# Substitutions in a minibinder against an HD domain-containing protein

The target is an HD domain-containing protein from Actinomycetota.

Target sequence: MTIPGLVAWSEATAERLLSPLGRRWEHVRQVAALADLVGAAFAADHGTLVAAAYLHDVGYAPSLALEGFHPLDGARFVRDQGHERLARLVAHHSGARFEAKLRGYGDYLDEFPFEDSDLDRALTYCDLTTGPRGTRLTLEQRVKEIMDRYGSGHVTPRAILQGVPDFERAVSETERLVEHAGVVINGSQALSR

Starting binder sequence: MRKSLFSKSFRKELKKYLEQILKESEQGKVYLSDDDDDDDFSEYYAGLPVLEEDFSEEFWNLL

Modelled complex:
């Protein structure tokens, strides 16, 4: 499958699996739209970033929800479809290892090697600066809405807070790469205040 | 010059929120539901405790 065909397949697949969920599909569409803009700074990996953005939340689809932990469930599906690198990006998106640890899945993400790359950080940037309704948010705004929506007893904000240093680095490094490449992101500057 | 992406008032809010997390973790309660379309609040004790050492030195320096 060519890279342009990979993006098209990823979009169609995510739409099929996630469009019944409403807001989840809107969020994913906007993450992918931002990934398309950011990806201009990534040359050969542009299409891979967009594809990963479309697929990152497919594990929420009821038909894929075996473990009930969407980074893993999504990654296993993507691997089964023959897309190993995308599976690794999906498995580890937005610091999934912090939540995996708290859920008692400490070693299961070892099934998918962590890439530790500018591409992973860019995916995290796109995901964590796009709100649950698809609006552009700063990292602060995104973390705040997660804290408010789930409450302090929930695994999600607990995991997000552990990942904050990594998320700040992902945002800062991705913005640096985008600026260096001369790439324009929809005029929004809400990412730094 | 690099600076934190978080405002001073938000960092204070984070500190208070973290204190609450650590207290609740000692009580052993963890909620796992995170779907916008599912407001099911259930008490699931499947998660591991959150400890101060689970936060990096870099995180503590942020606060």
């Amino acid at each position: 499958m060519t890279i342009p065909g990979l993006v098209a397949w990823s979009e169609a697949t995510a739409e099929r699996l996630l469009s019944p969920l409403g807001r989840r599909w809107e969020h994913v569409r906007q993450v992918a739209a931002l990934a398309d803009l950011v990806g201009a700074a990534f040359a050969a990996d542009h299409g891979t970033l967009v594809a990963a953005a479309y697929l990152h939340d497919v594990g929420y689809a009821p038909s894929l929800a075996l473990e009930g932990f969407h980074p893993l469930d999504g990654a296993r599906f993507v691997r089964d479809q023959g897309h190993e690198r995308l599976a690794r990006l999906v498995a580890h998106h937005s610091g999934a290892r912090f939540e995996a640890k708290l859920r008692g899945y400490g070693d299961y993400l070892d099934e998918f090697p962590f890439e530790d790359s500018d591409l992973d950080r860019a995916l995290t940037y796109c995901d964590l600066t796009t709100g649950p309704r698809g609006t552009r948010l700063t990292l602060e705004q995104r973390v705040k809405e997660i804290m408010d929506r789930y409450g302090s007893g929930h695994v999600t904000p607990r995991a997000i807070l552990q990942g904050v240093p990594d998320f700040e680095r992902a945002v800062s490094e991705t913005e640096r790469l985008v600026e260096h490449a001369g790439v324009v992101i929809n005029g929004s500057q809400a990412l730094s205040r | 010059m690099r600076k934190s992406l978080f405002s001073k008032s938000f960092r204070k809010e984070l500190k208070k929120y973290l204190e609450q997390i650590l207290k609740e973790s000692e009580q052993g309660k963890v909620y796992l539901s995170d779907d916008d379309d599912d407001d099911d609040f259930s008490e699931y004790y499947a998660g591991l405790p959150v400890l101060e050492e689970d936060f990096s030195e870099e995180f503590w320096n942020l606060l």

All complexes described here are computer models, and the binding outcomes drawn from them are predictions rather than measurements.

## Variant 1: V30F, L32G and L48V

All three substitutions fall in the binder's long loop. Val30 and Leu32 rest against target Val155, while Leu48 touches target Leu102 and Gly104 and shares a backbone hydrogen bond with Leu102.

The modelled interface improves, and this variant becomes the parent sequence. Val48 keeps both interactions with Leu102, whereas Phe30 and Gly32 only graze the target. Binder Glu24 also loses its salt bridge to target Arg158. These contacts do not explain the gain, and no single substitution can be credited.

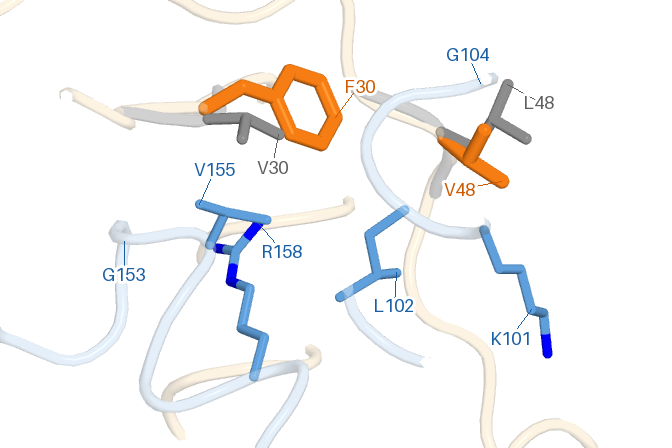
L48V and V30F near target Leu102, Gly153, Val155 and Arg158, with old side chains in gray, new ones in orange and target residues in blue. The close-ups each come from a single predicted structure, whose polar contacts are dashed; the text follows the consensus of the predictions, so the two can differ.

## Variant 2: Y17L and F59L

Tyr17, in the binder's first helix, lies against target Met147, Ser152, Pro157 and Leu161 and hydrogen-bonds to the backbone of Met147, Gly151 and Ser152. Phe59, in the second helix, covers target Val164 and Pro165.

This pair is far inferior by the score and is dropped. Leu59 retains both neighbors, but Leu17 loses Pro157 and the hydrogen bonds. The missing tyrosine is the likelier cause, since leucine offers hydrophobic surface but no hydroxyl for the target backbone.

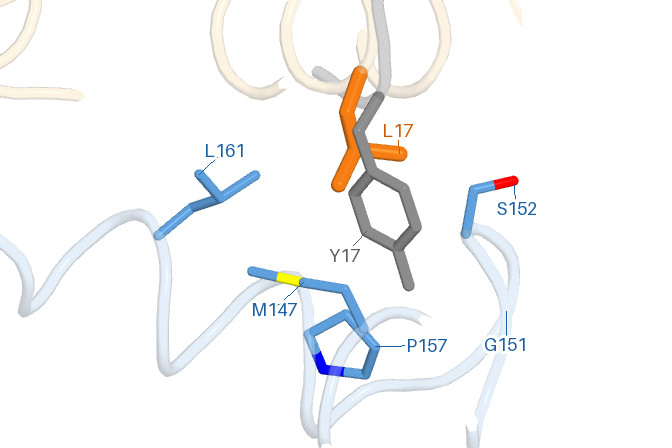
Y17L with target Met147, Gly151, Ser152, Pro157 and Leu161.

## Variant 3: Y17M, Y31K and F59I

Binder Tyr17 and Phe59, with the contacts just described, change along with Tyr31. That loop residue pairs its backbone with target Gly153 and Val155 and leans on Gly153 and His154.

The calculation strongly disfavors the combination. The binder cannot be placed reliably, so there are no new contacts to interpret. Removing three aromatic rings at once may leave too little to anchor it.

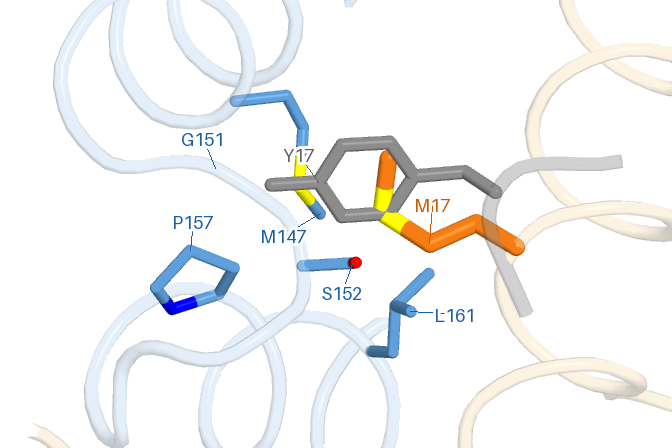
Y17M, shown with target Met147, Gly151, Ser152, Pro157 and Leu161.

## Variant 4: F10Q and D34V

Phe10, in the first helix, sits among target Glu140, Val143, Lys144 and Met147. In the parent's loop, Asp34 hydrogen-bonds with target Tyr60 and His70 and touches Gly68 and Phe69, close to the like-charged Glu99.

The modelled interaction gets much weaker. Gln10 reaches only Glu140, Val34 reaches only Gly68, and binder Ser7 loses its hydrogen bonds to Glu140. Glutamine probably covers the nonpolar patch poorly, and valine's side chain cannot hydrogen-bond, so either could contribute.

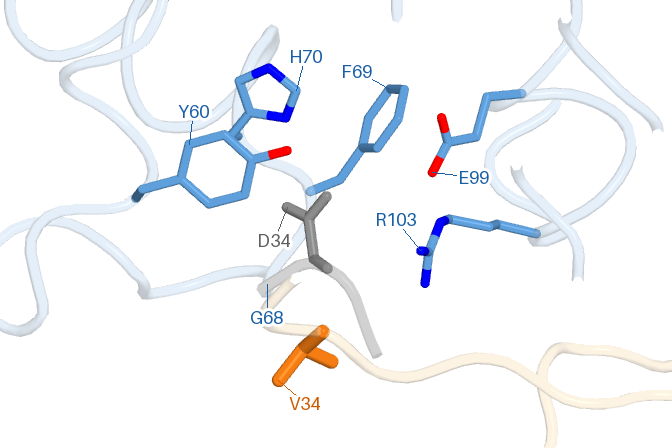
D34V with target Tyr60, Gly68, Phe69, His70 and Glu99.

## Variant 5: S7Y, E13L and F30Y

Ser7, just ahead of the first helix, hydrogen-bonds to target Glu140. Glu13, within that helix, forms a salt bridge with target Lys144 near Asp148, and loop residue Phe30 brushes target Gly153 and Arg158.

The result is computed to be highly unfavorable. The binder shifts, with Tyr7 bonding to target Glu168 while binder Ser4 and Leu5 lose hold of it. Leu13 and Tyr30 make only glancing contact. Both the bulk of Tyr7 and the lost salt bridge are plausible causes.

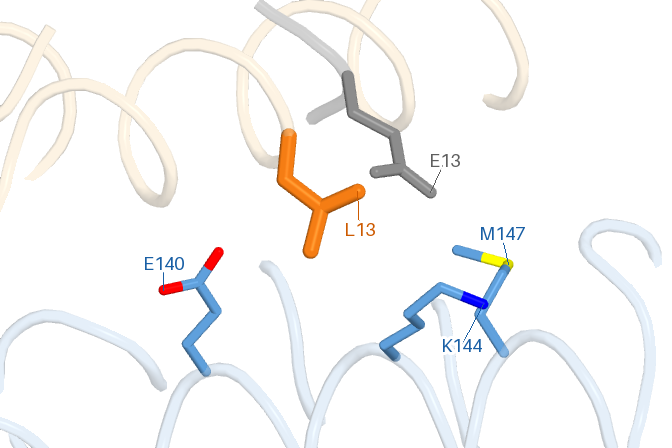
E13L beside target Glu140, Lys144 and Met147.

## Variant 6: R2K, Y17G and K29R

Near the binder's N-terminus, Arg2 lies close to the like-charged target Arg169. Tyr17 bonds to the target backbone at Met147, Gly151 and Ser152, and the backbone of loop residue Lys29 bonds to target Arg158.

The modelled interface deteriorates sharply. Arg29 preserves its backbone bond and Lys2 has no lasting contact, but Gly17 merely skims target Met147 and Leu161. As the other two substitutions are conservative, the loss of the tyrosine side chain is the main suspect.

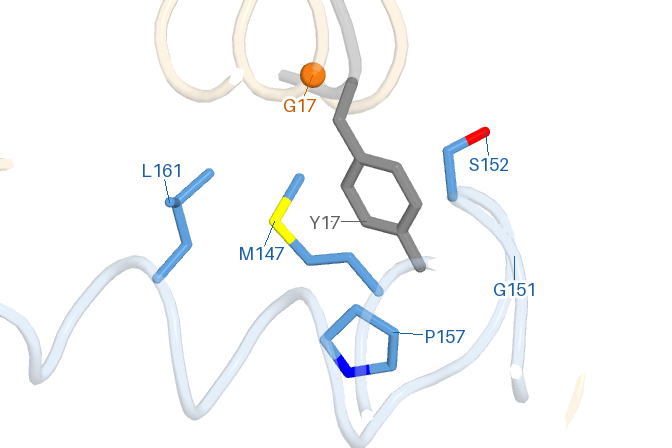
Y17G with target Met147, Gly151, Ser152, Pro157 and Leu161.

## Variant 7: S25L, S33L and D34E

Ser25, late in the first helix, just reaches target Arg158. In the loop, the backbone of Ser33 bonds to target His154, and Asp34 engages target Tyr60 and Gly68 through His70.

By the score, this variant is far inferior. Leu33 touches His154 without the hydrogen bond, and neither Leu25 nor Glu34 finds a stable partner. The binder moves, costing Tyr17 its bonds to target Met147 and Ser152. Larger side chains may fit this stretch of loop badly.

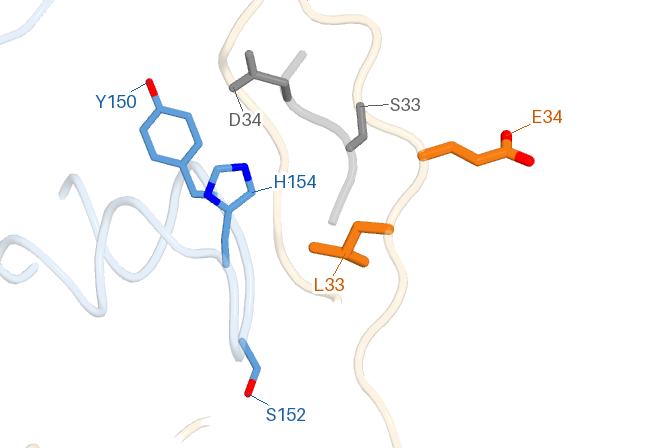
D34E and S33L near target Tyr150, Ser152 and His154, with the old binder superimposed on the new pose.

## Variant 8: L5F, Y31F and G32D

Leu5, in the N-terminal loop, contacts target Glu168 and Val171. Tyr31 pairs with the backbone of target Gly153 and Val155, and Gly32 lightly touches target Arg103, His154 and Val155.

The calculation disfavors these substitutions. Phe5 adds target Ser172 to its neighbors, but Phe31 keeps only the Gly153 bond and Asp32 makes little contact. Binder Val48 also loses its bond to target Leu102. A less securely attached loop may outweigh the extra contact at position 5.

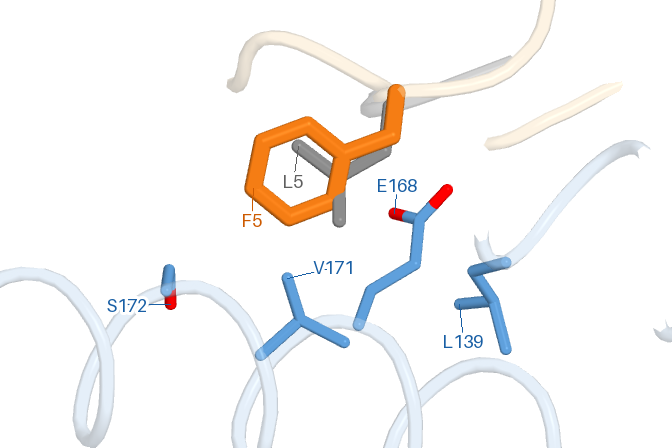
L5F with target Leu139, Glu168, Val171 and Ser172.

## Variant 9: I21L, F30I and E58D

Ile21, in the first helix, lies against target Ser152 and Arg158, and Phe30 skims target Gly153 and Arg158. Glu58, in the second helix, touches target Pro165 and forms a salt bridge with Arg169.

Here the modelled interaction gets weaker. In a shifted pose, Leu21 meets Gly153 instead, Ile30 disengages, and Asp58 keeps Pro165 without the salt bridge. Binder Tyr17 loses its hydrogen bonds too, suggesting that even conservative substitutions can unseat it.

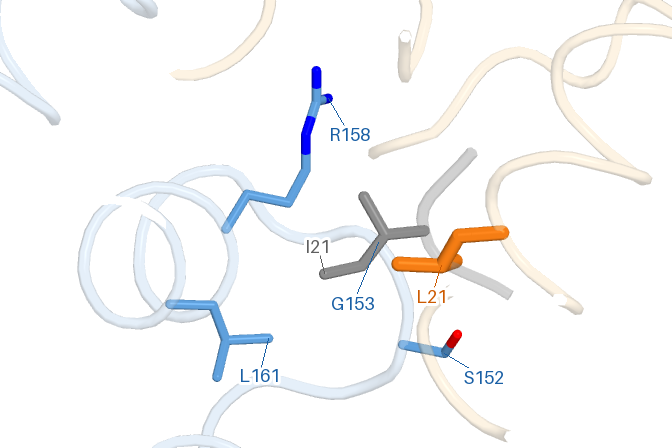
I21L with target Ser152, Gly153, Arg158 and Leu161.

## Variant 10: L18V and S33G

Leu18, in the first helix, has no consistent contact with the target. Loop residue Ser33 bonds to target His154 through its own backbone.

The pair is computed to be favorable, and both substitutions join the parent sequence. Val18 grazes target Leu161 and Gly33 keeps the His154 bond. Binder Asp35 gains a salt bridge to target Arg149, and Glu13 settles against target Lys144. Glycine may let the loop adopt a more comfortable shape, though its effect cannot be separated from that of L18V.

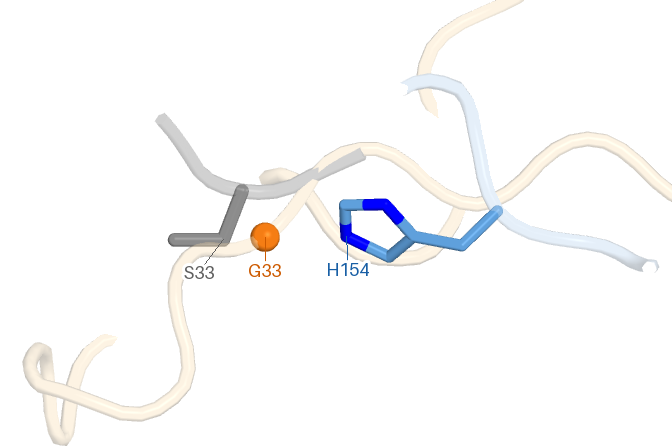
S33G beside target His154.

## Variant 11: S7D and L14F

Binder Ser7 bonds to target Glu140 through both backbone and side chain. Leu14, in the first helix, rests on target Met147 and Leu161.

Against the new parent sequence, this variant is inferior by the score. Asp7 keeps only the backbone bond and puts a negative charge beside Glu140. Phe14 trades Met147 for target Val143 and Val164, while binder Phe59 loses Val164. Charge repulsion, crowding by the new ring, or both could be responsible.

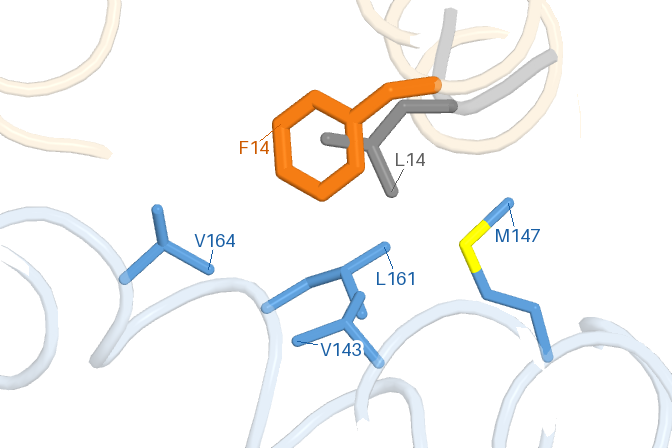
L14F with target Val143, Met147, Leu161 and Val164.

## Variant 12: E13F and E58R

Binder Glu13 lies along target Lys144 and Met147, and Glu58 touches target Pro165. They form salt bridges with target Lys144 and Arg169, respectively.

The modelled interface deteriorates greatly. Phe13 retains only Met147, and Arg58, still on Pro165, pairs with target Asp166. The binder shifts, taking Phe10 off Met147 and Leu14 off target Leu161. The new salt bridge apparently cannot replace the original pair, which may help align the helices.

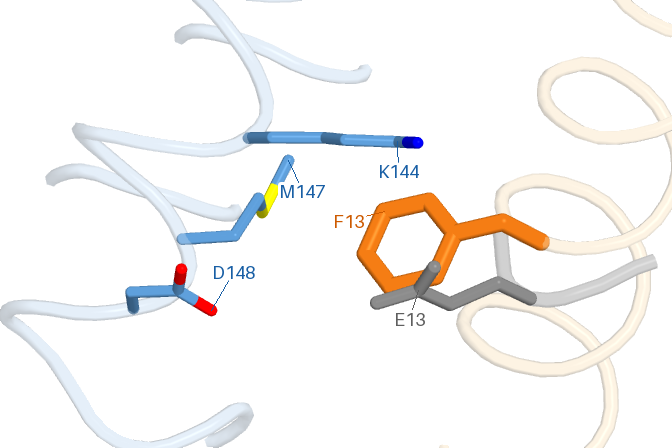
E13F beside target Lys144, Met147 and Asp148.

## Variant 13: L14I and D35S

Binder Leu14 contacts target Met147 and Leu161, and loop residue Asp35 pairs with target Arg149.

The score is essentially unchanged, and the parent sequence stays as it is. Ile14 keeps both neighbors, while Ser35 loses the salt bridge and just brushes target Tyr60. Unless the two effects cancel, isoleucine is an adequate substitute and the bridge contributes little.

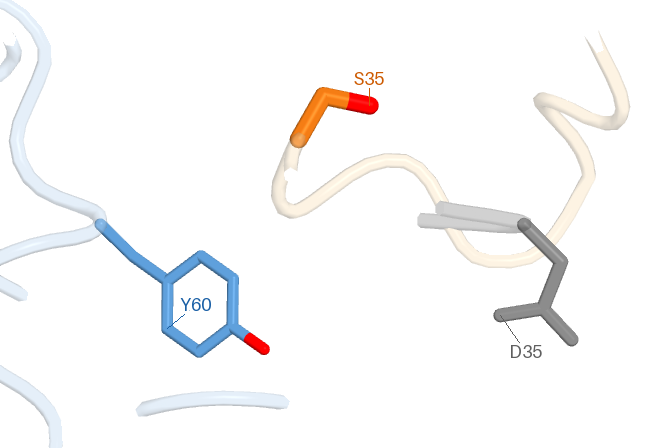
D35S near target Tyr60, with the old binder superimposed on the new pose.

## Variant 14: Y17V, G32S and L62I

Binder Tyr17 sits among target Met147, Ser152, Pro157 and Leu161, hydrogen-bonded to the nearby backbone. Gly32 skims target Arg103, His154 and Val155, and Leu62, in the second helix, touches target Glu168.

This set is strongly disfavored by the calculation. Val17 reaches only Met147, Ser32 grazes target Gly153, and Ile62 adds target Pro165. Valine is short and has no hydroxyl, so position 17 is again the likeliest source of the loss.

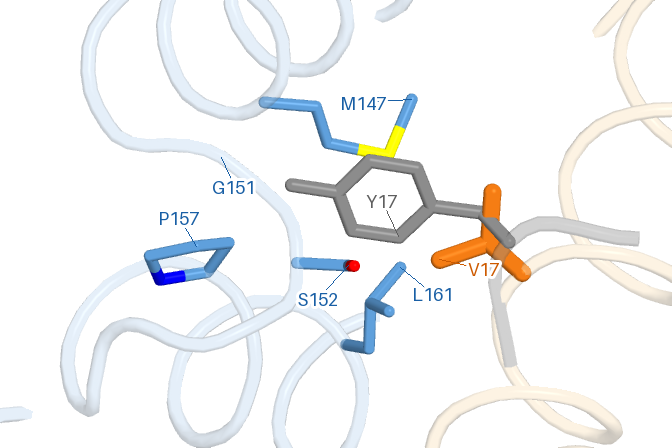
Y17V with target Met147, Gly151, Ser152, Pro157 and Leu161.

## Variant 15: R2D, E13D and S56D

Binder loop residues Arg2 and Ser56 make faint contact with target Glu168 and Pro165, respectively. Glu13 pairs with target Lys144 and lies against Met147.

The modelled interaction becomes weaker. None of the new aspartates holds a contact, and binder Phe10 and Leu14 both lose Met147. Asp13 may be too short to reach Lys144 despite its charge, although the other substitutions could also matter.

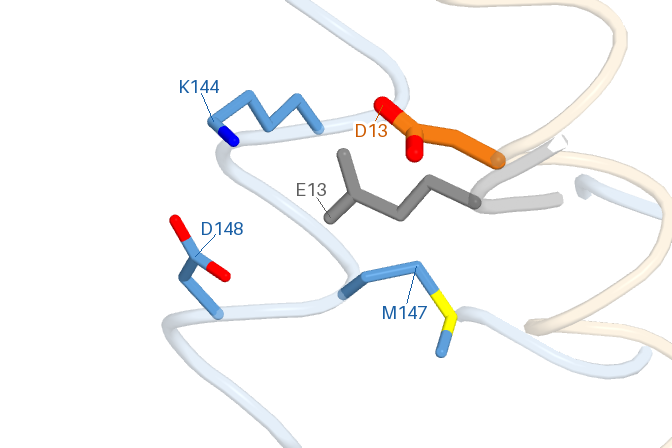
E13D beside target Lys144, Met147 and Asp148.

## Variant 16: D39P and A46S

Asp39 and Ala46 both lie in the binder's long loop, and neither has a persistent partner on the target.

The calculation rates this variant about level with the parent sequence, which is retained. Pro39 rests against target Arg149 and Tyr150, Ser46 stays unengaged, and binder Asp35 loses its bridge to Arg149. The gain and loss may offset each other, or both may be minor.

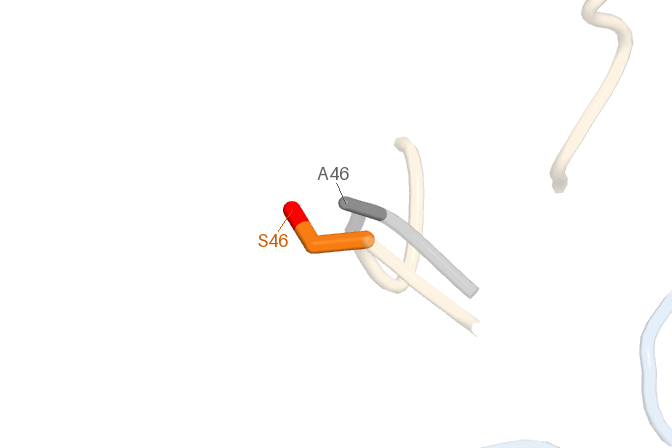
A46S, with no target residue near enough to be drawn.

## The resulting design

The best design is variant 10, which carries L18V, V30F, L32G, S33G and L48V. It is far superior to the starting binder by the score, and its interface is predicted with confidence.

Final sequence: MRKSLFSKSFRKELKKYVEQILKESEQGKFYGGDDDDDDDFSEYYAGVPVLEEDFSEEFWNLL

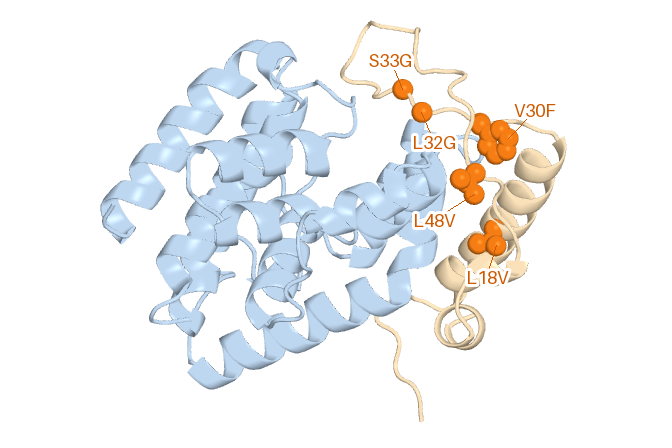
The whole final complex, with the target in pale blue, the binder in pale orange and side chains that differ from the start as orange spheres.

## What this target wants from a binder

The predictions favor a first helix that presents Phe10, an aliphatic residue at 14 (leucine or isoleucine) and Tyr17 to the nonpolar surface around target Met147 and Leu161. Tyr17 has the strongest case: it combines packing with hydrogen bonds to the target backbone, and every variant lacking it is computed to be much less favorable. Binder Phe6, Phe55 and Phe59 extend the hydrophobic cover. Because substitutions always come in groups, each preference for a single position is an inference.

Around that core, the calculation favors serine at 7 for target Glu140 and glutamates at 13 and 58 for target Lys144 and Arg169. The long loop attaches largely through backbone hydrogen bonds at binder positions 29, 31, 33 and 48, and both favored variants introduce a glycine there, at 32 or 33.

The predictions argue against a polar replacement for binder Phe10, bulk or negative charge at 7, larger side chains in place of Gly32 and Gly33, and shortening, neutralizing or reversing the salt-bridging glutamates. Both variants that replace binder Asp34 are also strongly disfavored, although that residue is not among the final design's steady contacts.